# Reading a hydrolase surface through its minibinder

The surface this binder covers is a stretch of beta sheet, rich in aromatic and methionine side chains and bordered by loops and short helical segments. It belongs to an alpha/beta hydrolase from Actinomycetes, and the 82-residue minibinder lays two helices across it.

Target sequence: MSWDVYIMRVPQDVEEVEDIPGGWEPPSLGMVGEVREVLVEQLPGIVFDNDGRGEYDGPGFRIGIPLPGNDSEEVEMVALFVHGGGDAAGAALAVTEALGARAIETGNGGWLTAETAAEAFNAWQTYRDRVVRGDEVTDTTEST

Starting binder: RKKFFKEVLIEAIEHALENPPDGEELKNTLRALIVLYMWYTGDKDFDFDFEDYDPENEEDVELAKEIMEIIKEKLEKLRAYQ

Every structure and outcome here comes from computation, with nothing measured in an experiment. Each variant is compared with the reference, the best design up to that point. Substitutions are always in the binder.

## 1. What does isoleucine do at position 15?

H15I leaves predicted affinity about the same. His15, in the binder's first helix, hydrogen-bonds to target Ser2 and rests against Phe81. Isoleucine keeps the Phe81 contact but cannot make the bond, which suggests that bond is dispensable here. The starting design remains the reference.

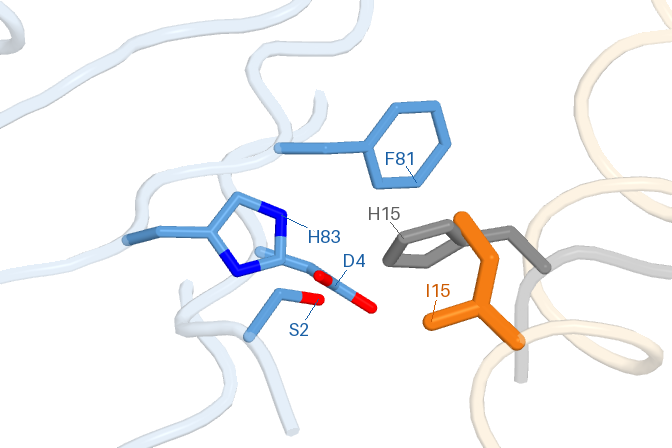
H15I near target Ser2, Asp4, Phe81 and His83, with the old side chain gray, the new one orange and target residues blue. The close-ups each come from a single predicted structure, whose polar contacts are dashed; only those that persist from model to model count as bonds in the text.

## 2. What if a loop glycine becomes aspartate?

G42D makes no real difference to predicted binding and is not kept. Binder Gly42 only grazes target Gly22 and Gly23, while aspartate sits against both. Nearby, binder Lys44 loses touch with Gly22, so one peripheral contact may simply replace another.

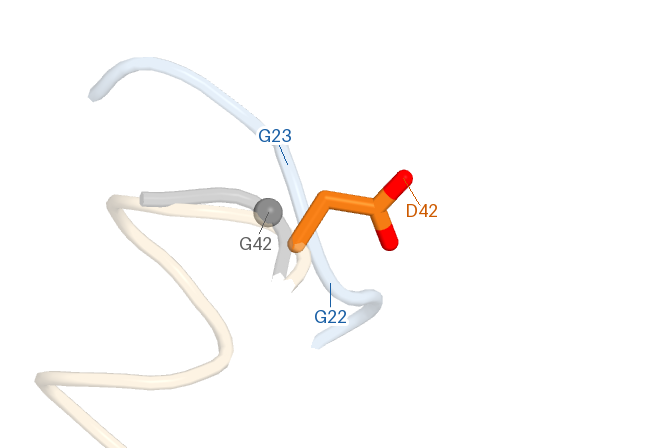
G42D beside target Gly22 and Gly23.

## 3. How do two rings fare in the second helix?

With R31H and L33F, the predicted effect is neutral. Binder Arg31 forms a salt bridge with target Glu18; histidine gives that up but touches both Val17 and Glu18. Phenylalanine leans on target Tyr6, as Leu33 does. The pair is tolerated, and the reference stays.

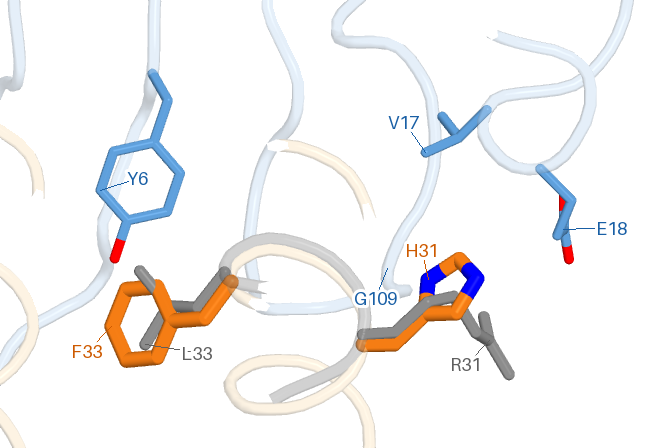
R31H and L33F with target Tyr6, Val17, Glu18 and Gly109.

## 4. What happens with larger side chains at 9 and 12?

L9F with A12L is a predicted loss. In the reference's first helix, Leu9 just brushes target Met77, and Ala12 fits against Tyr6 and Phe81. The variant has no reliable modelled pose, so its contacts are unknown. Crowding against the sheet is plausible, but neither substitution is tested alone.

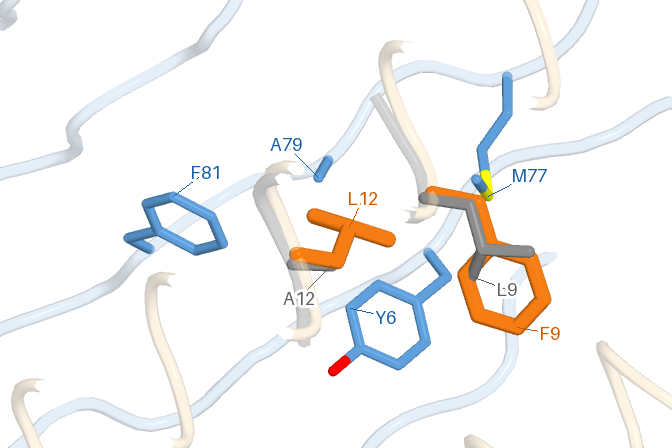
A12L and L9F with target Tyr6, Met77, Ala79 and Phe81.

## 5. What comes of changing both helices together?

The variant carrying E11P, E25Y, R31E and A32W is predicted to bind more weakly, and its placement is uncertain. In the reference, these positions meet target Arg53, Trp124, Glu18 and Tyr6, respectively. Proline can disrupt a helix, Glu31 would face a like charge, and tryptophan needs far more room than alanine. Any of these could contribute.

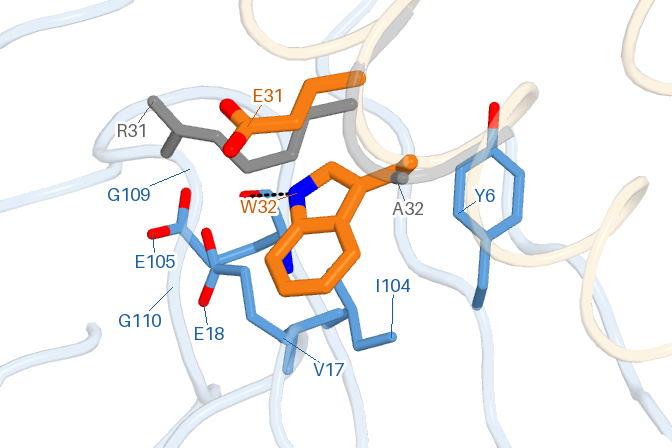
A32W and R31E amid target Tyr6, Val17, Glu18, Ile104 and Gly109.

## 6. Does it matter which base sits at position 2?

K2R has little predicted effect and is set aside. Lys2, at the binder's N-terminal end, lies loosely near target Glu25 and Glu76. Arginine settles against that Glu25 without forming a salt bridge, and both side chains offer this acidic edge the same charge.

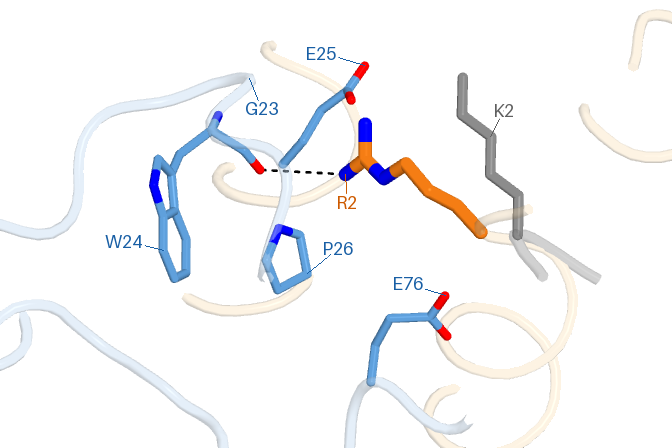
K2R near target Trp24, Glu25, Pro26 and Glu76.

## 7. What if the second helix gets a different face?

Combining N28L, T29L, L33F and W39I lowers predicted affinity and leaves no dependable pose. Binder Asn28 normally hydrogen-bonds to the backbone of target Gly107 and Asn108, Thr29 touches Thr106, and Leu33 touches Tyr6. Trp39 spreads across target Met8, Ile20, Trp24, Pro26 and Pro27.

Leucine cannot make those bonds, and isoleucine would cover less surface than tryptophan. Both are reasonable suspects, though unproven; L33F is tolerated in variant 3.

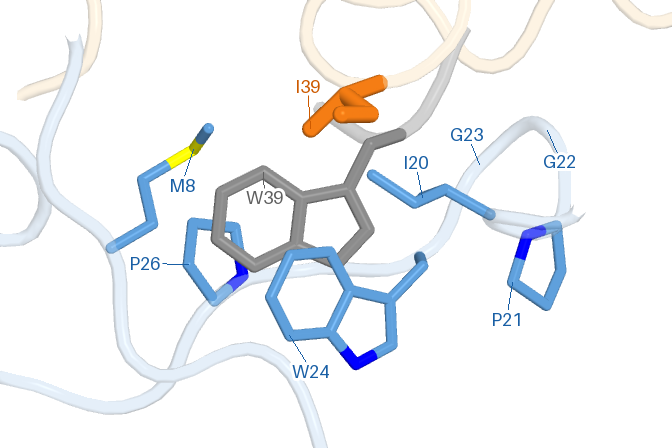
W39I with target Met8, Ile20, Trp24 and Pro26.

## 8. What follows from replacing two glutamates?

For E11H with E58G, the predicted effect is negative. Binder Glu11 pairs with target Arg53 and touches Pro66, while Glu58, in the third helix, has no lasting target contact. The variant cannot be placed with confidence. Histidine might fit poorly, or glycine might loosen its helix.

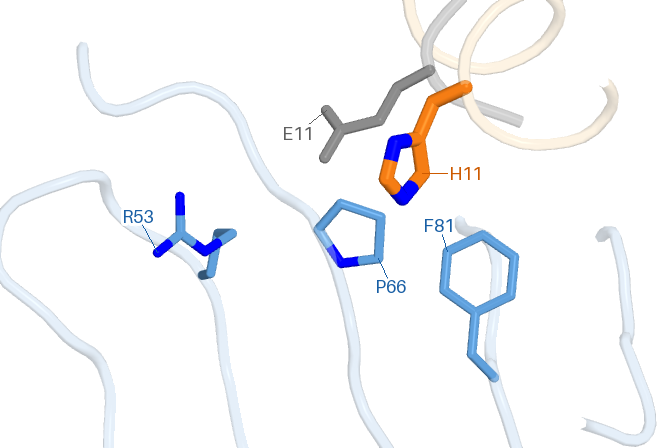
E11H near target Arg53, Pro66 and Phe81.

## 9. What does an amide do at position 11?

E11Q is predicted to bind about as well as the reference, which is still the starting design. Glutamine drops the salt bridge and only skims target Arg53, Pro66 and Phe81. Losing that bridge therefore seems insufficient to explain variant 8.

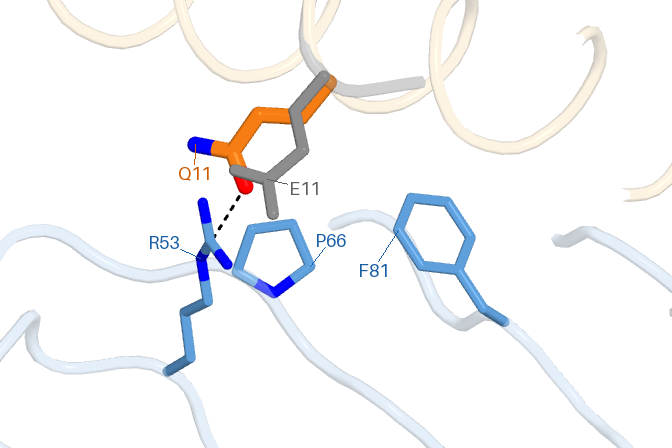
E11Q near target Arg53, Pro66 and Phe81.

## 10. How do changes at 1 and 8 play out?

R1L with V8T gives a predicted gain and becomes the reference. Binder Arg1 lies against target Glu74, whereas leucine makes only a glancing contact with target Glu25. Threonine meets Met77 just as Val8 does in the first helix. Some contacts elsewhere disappear, and the modelled interface offers no clear explanation for the gain.

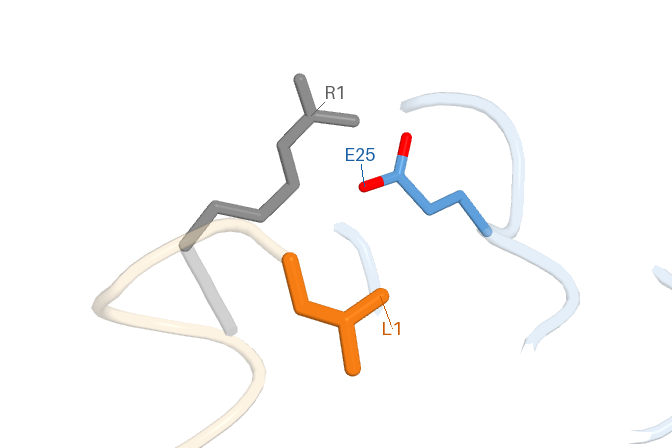
R1L near target Glu25, with the old binder laid onto the new pose.

## 11. What do polar replacements around the rim do?

Together, F4S, N19D, E25R and P55E are predicted to bind more tightly, and all are carried forward. Binder Phe4 rests on target Leu67 and Pro68; serine instead hydrogen-bonds to the Glu74 backbone. In the loop after the first helix, Asp19 trades a Met1 contact for a hydrogen bond to target His83.

Binder position 25 shifts from target Tyr127 to Met1, and loop position 55 makes no persistent contact. The new hydrogen bonds may help, but the gain belongs to the whole set.

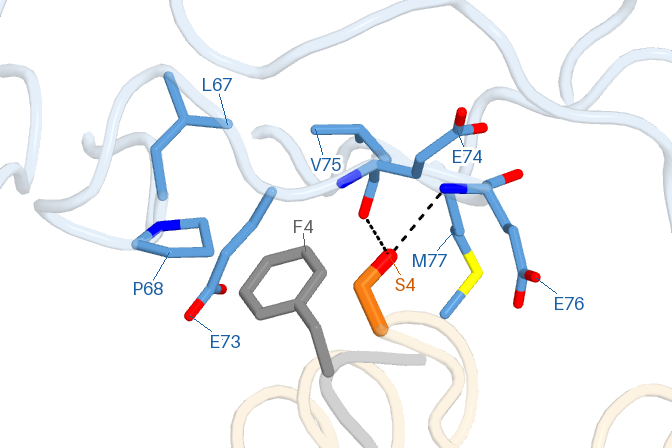
F4S beside target Leu67, Pro68 and the Glu73 to Met77 segment.

## 12. How does the first helix respond to another set of changes?

Predicted affinity is lower with S4H, E11D and A12M. His4 exchanges serine's bond to the target Glu74 backbone for one to Glu73, and the shorter Asp11 loses the Arg53 salt bridge. Met12 adds target Met77 and Ala79 to alanine's contacts.

Binder Asp19 also loses its bond to His83. As in variant 4, a larger residue 12 accompanies a loss, hinting at limited room without isolating the cause.

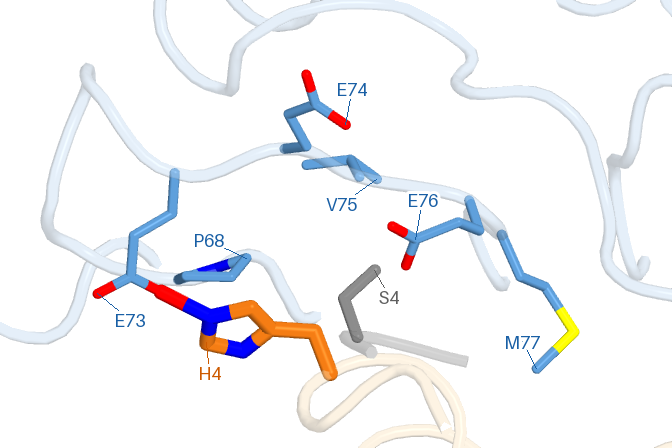
S4H beside target Pro68, Glu73, Glu74 and Glu76.

## 13. What about smaller residues at 11 and 15?

The predicted effect of E11A with H15N is positive, making this the new reference. Ala11 gives up the salt bridge to target Arg53 and sits against Pro66. Asn15 retains histidine's Ser2 bond and Phe81 contact, and adds a hydrogen bond to target Asp4. A compact amide may suit this polar edge of the sheet, though alanine could also contribute.

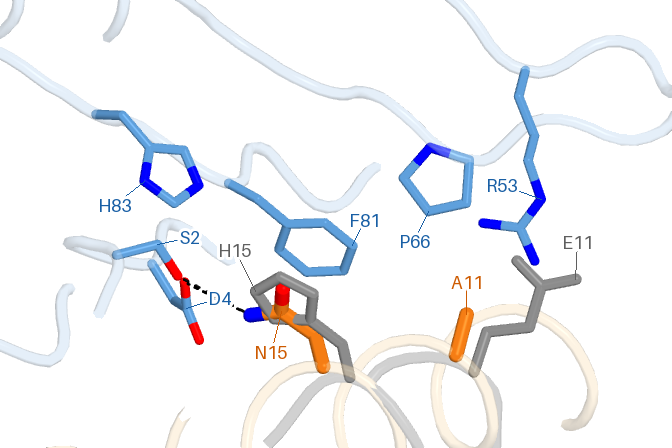
H15N and E11A with target Ser2, Asp4, Arg53, Pro66, Phe81 and His83.

## 14. What happens when leucines 1 and 33 are replaced?

L1N with L33R produces a large predicted loss, with no trustworthy pose. Binder Leu1 has no regular target partner, while Leu33 rests on target Tyr6. Arginine is the likelier culprit, since a long, charged side chain may be hard to bury there, but the two are not separated.

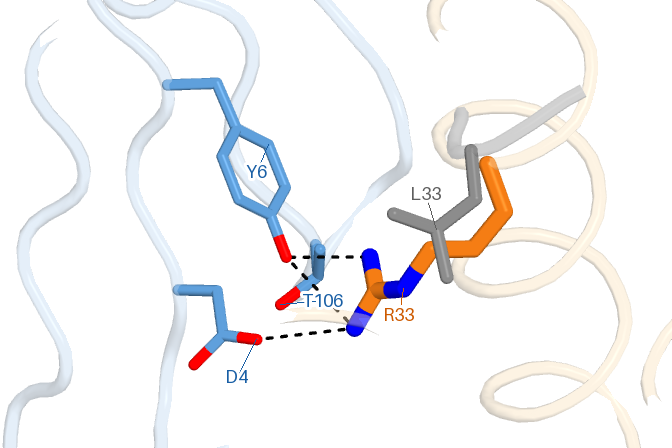
L33R near target Asp4, Tyr6 and Thr106.

## 15. How do amides fare at 14, 24 and 33?

With E14N, E24Q and L33Q, the binder is predicted to bind more tightly, and all three join the reference. Helical positions 14 and 24 have no sustained target contact before or after. Gln33 keeps leucine's contact with target Tyr6 and adds a hydrogen bond to it.

A neutral amide is a natural partner for tyrosine's hydroxyl. Still, removing two negative charges near an acidic target could matter too.

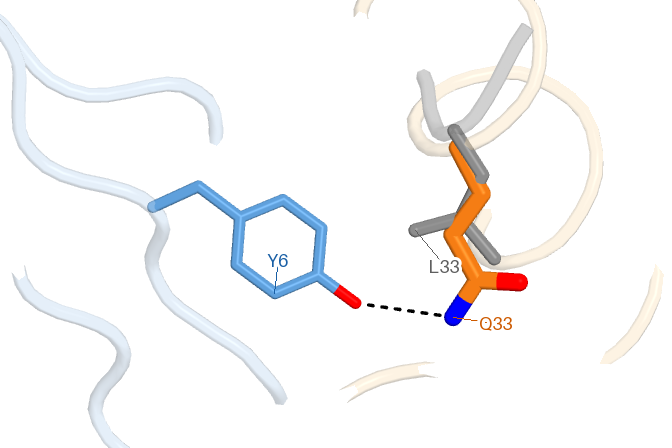
L33Q beside target Tyr6.

## 16. What does valine do at position 25?

R25V raises predicted affinity and is kept. Arg25, early in the binder's second helix, now only brushes target Ser2, Trp3, Thr106 and Gly107. Valine nestles among Met1, Thr106, Trp124 and Tyr127, suggesting that a compact nonpolar group suits this patch.

Its neighbors also engage: binder Pro21 meets target Met1, Asp22 forms a salt bridge with Arg130, and Gln24 reaches Tyr127.

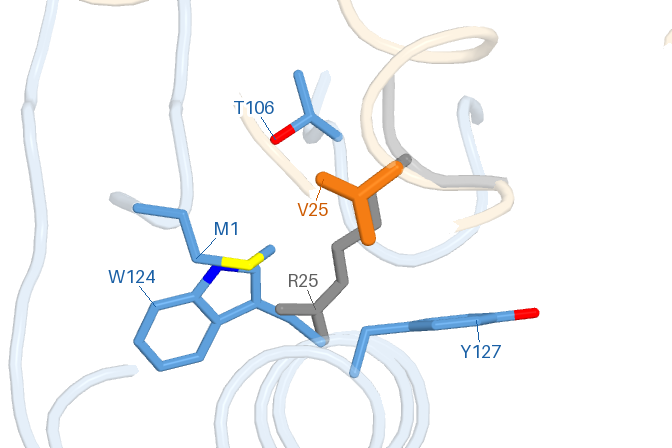
R25V with target Met1, Thr106, Trp124 and Tyr127, the old binder laid onto the new pose.

## 17. What does isoleucine do at position 32?

A32I is predicted to bind far more weakly and is dropped. Binder Ala32 touches target Tyr6, and isoleucine adds Ile104, Thr106 and Gly109. New hydrogen bonds appear elsewhere, but the binder loses its Lys2 salt bridge to Glu74, Ser4 bond to Glu76 and Asp22 salt bridge to Arg130.

The extra bulk probably shifts the binder enough to disturb both ends of the interface. That also fits the loss with tryptophan in variant 5.

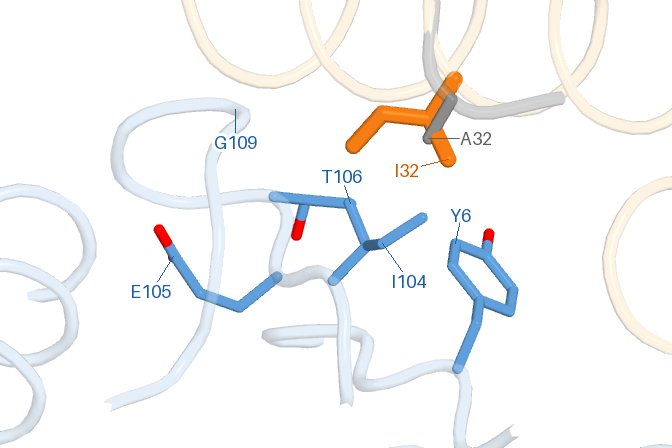
A32I among target Tyr6, Ile104, Glu105, Thr106 and Gly109.

## What does this target want?

The best design is variant 16, which accumulates the substitutions from variants 10, 11, 13, 15 and 16. It is predicted to bind far more tightly than the start, with a confidently modelled interface.

Final binder: LKKSFKETLIAAINNALEDPPDGQVLKNTLRAQIVLYMWYTGDKDFDFDFEDYDEENEEDVELAKEIMEIIKEKLEKLRAYQ

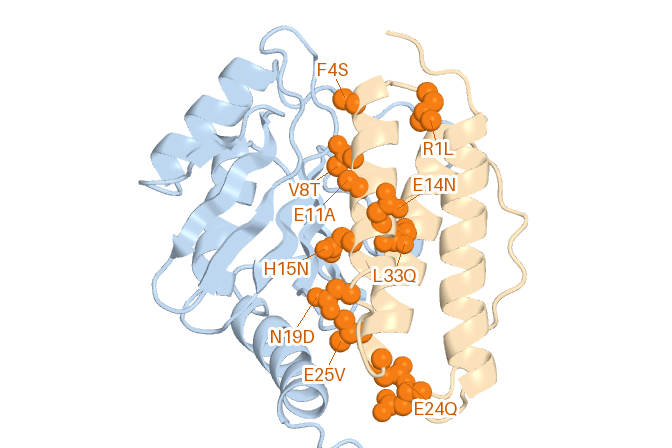
The final complex, with the target pale blue, the binder pale orange and side chains that differ from the start as orange spheres.

The predictions favor small side chains over target Tyr6: alanine at binder position 32 and, less certainly, at 12. Around them, binder Phe5, Leu36 and Trp39 cover the nonpolar surface that includes target Met8, Met77 and Pro26, though none is tested alone. Position 25 favors compact, nonpolar valine against target Trp124 and Tyr127.

Neutral polar side chains suit the hydrogen-bonding sites: binder Ser4 by target Glu74 and Glu76, Asn15 by Ser2, Asn28 by the Thr106 and Gly107 backbone, and Gln33 by Tyr6. At the rim, binder Lys2 and Arg31 pair with target Glu74 and Glu18, while Asp22 and Glu55 pair with Arg130. Position 11 appears not to need a charge.

Above all, the predictions argue against bulk at position 32. More tentatively, because these changes come in groups, they discourage enlarging residue 12, placing arginine at 33, or stripping out Asn28 and Trp39.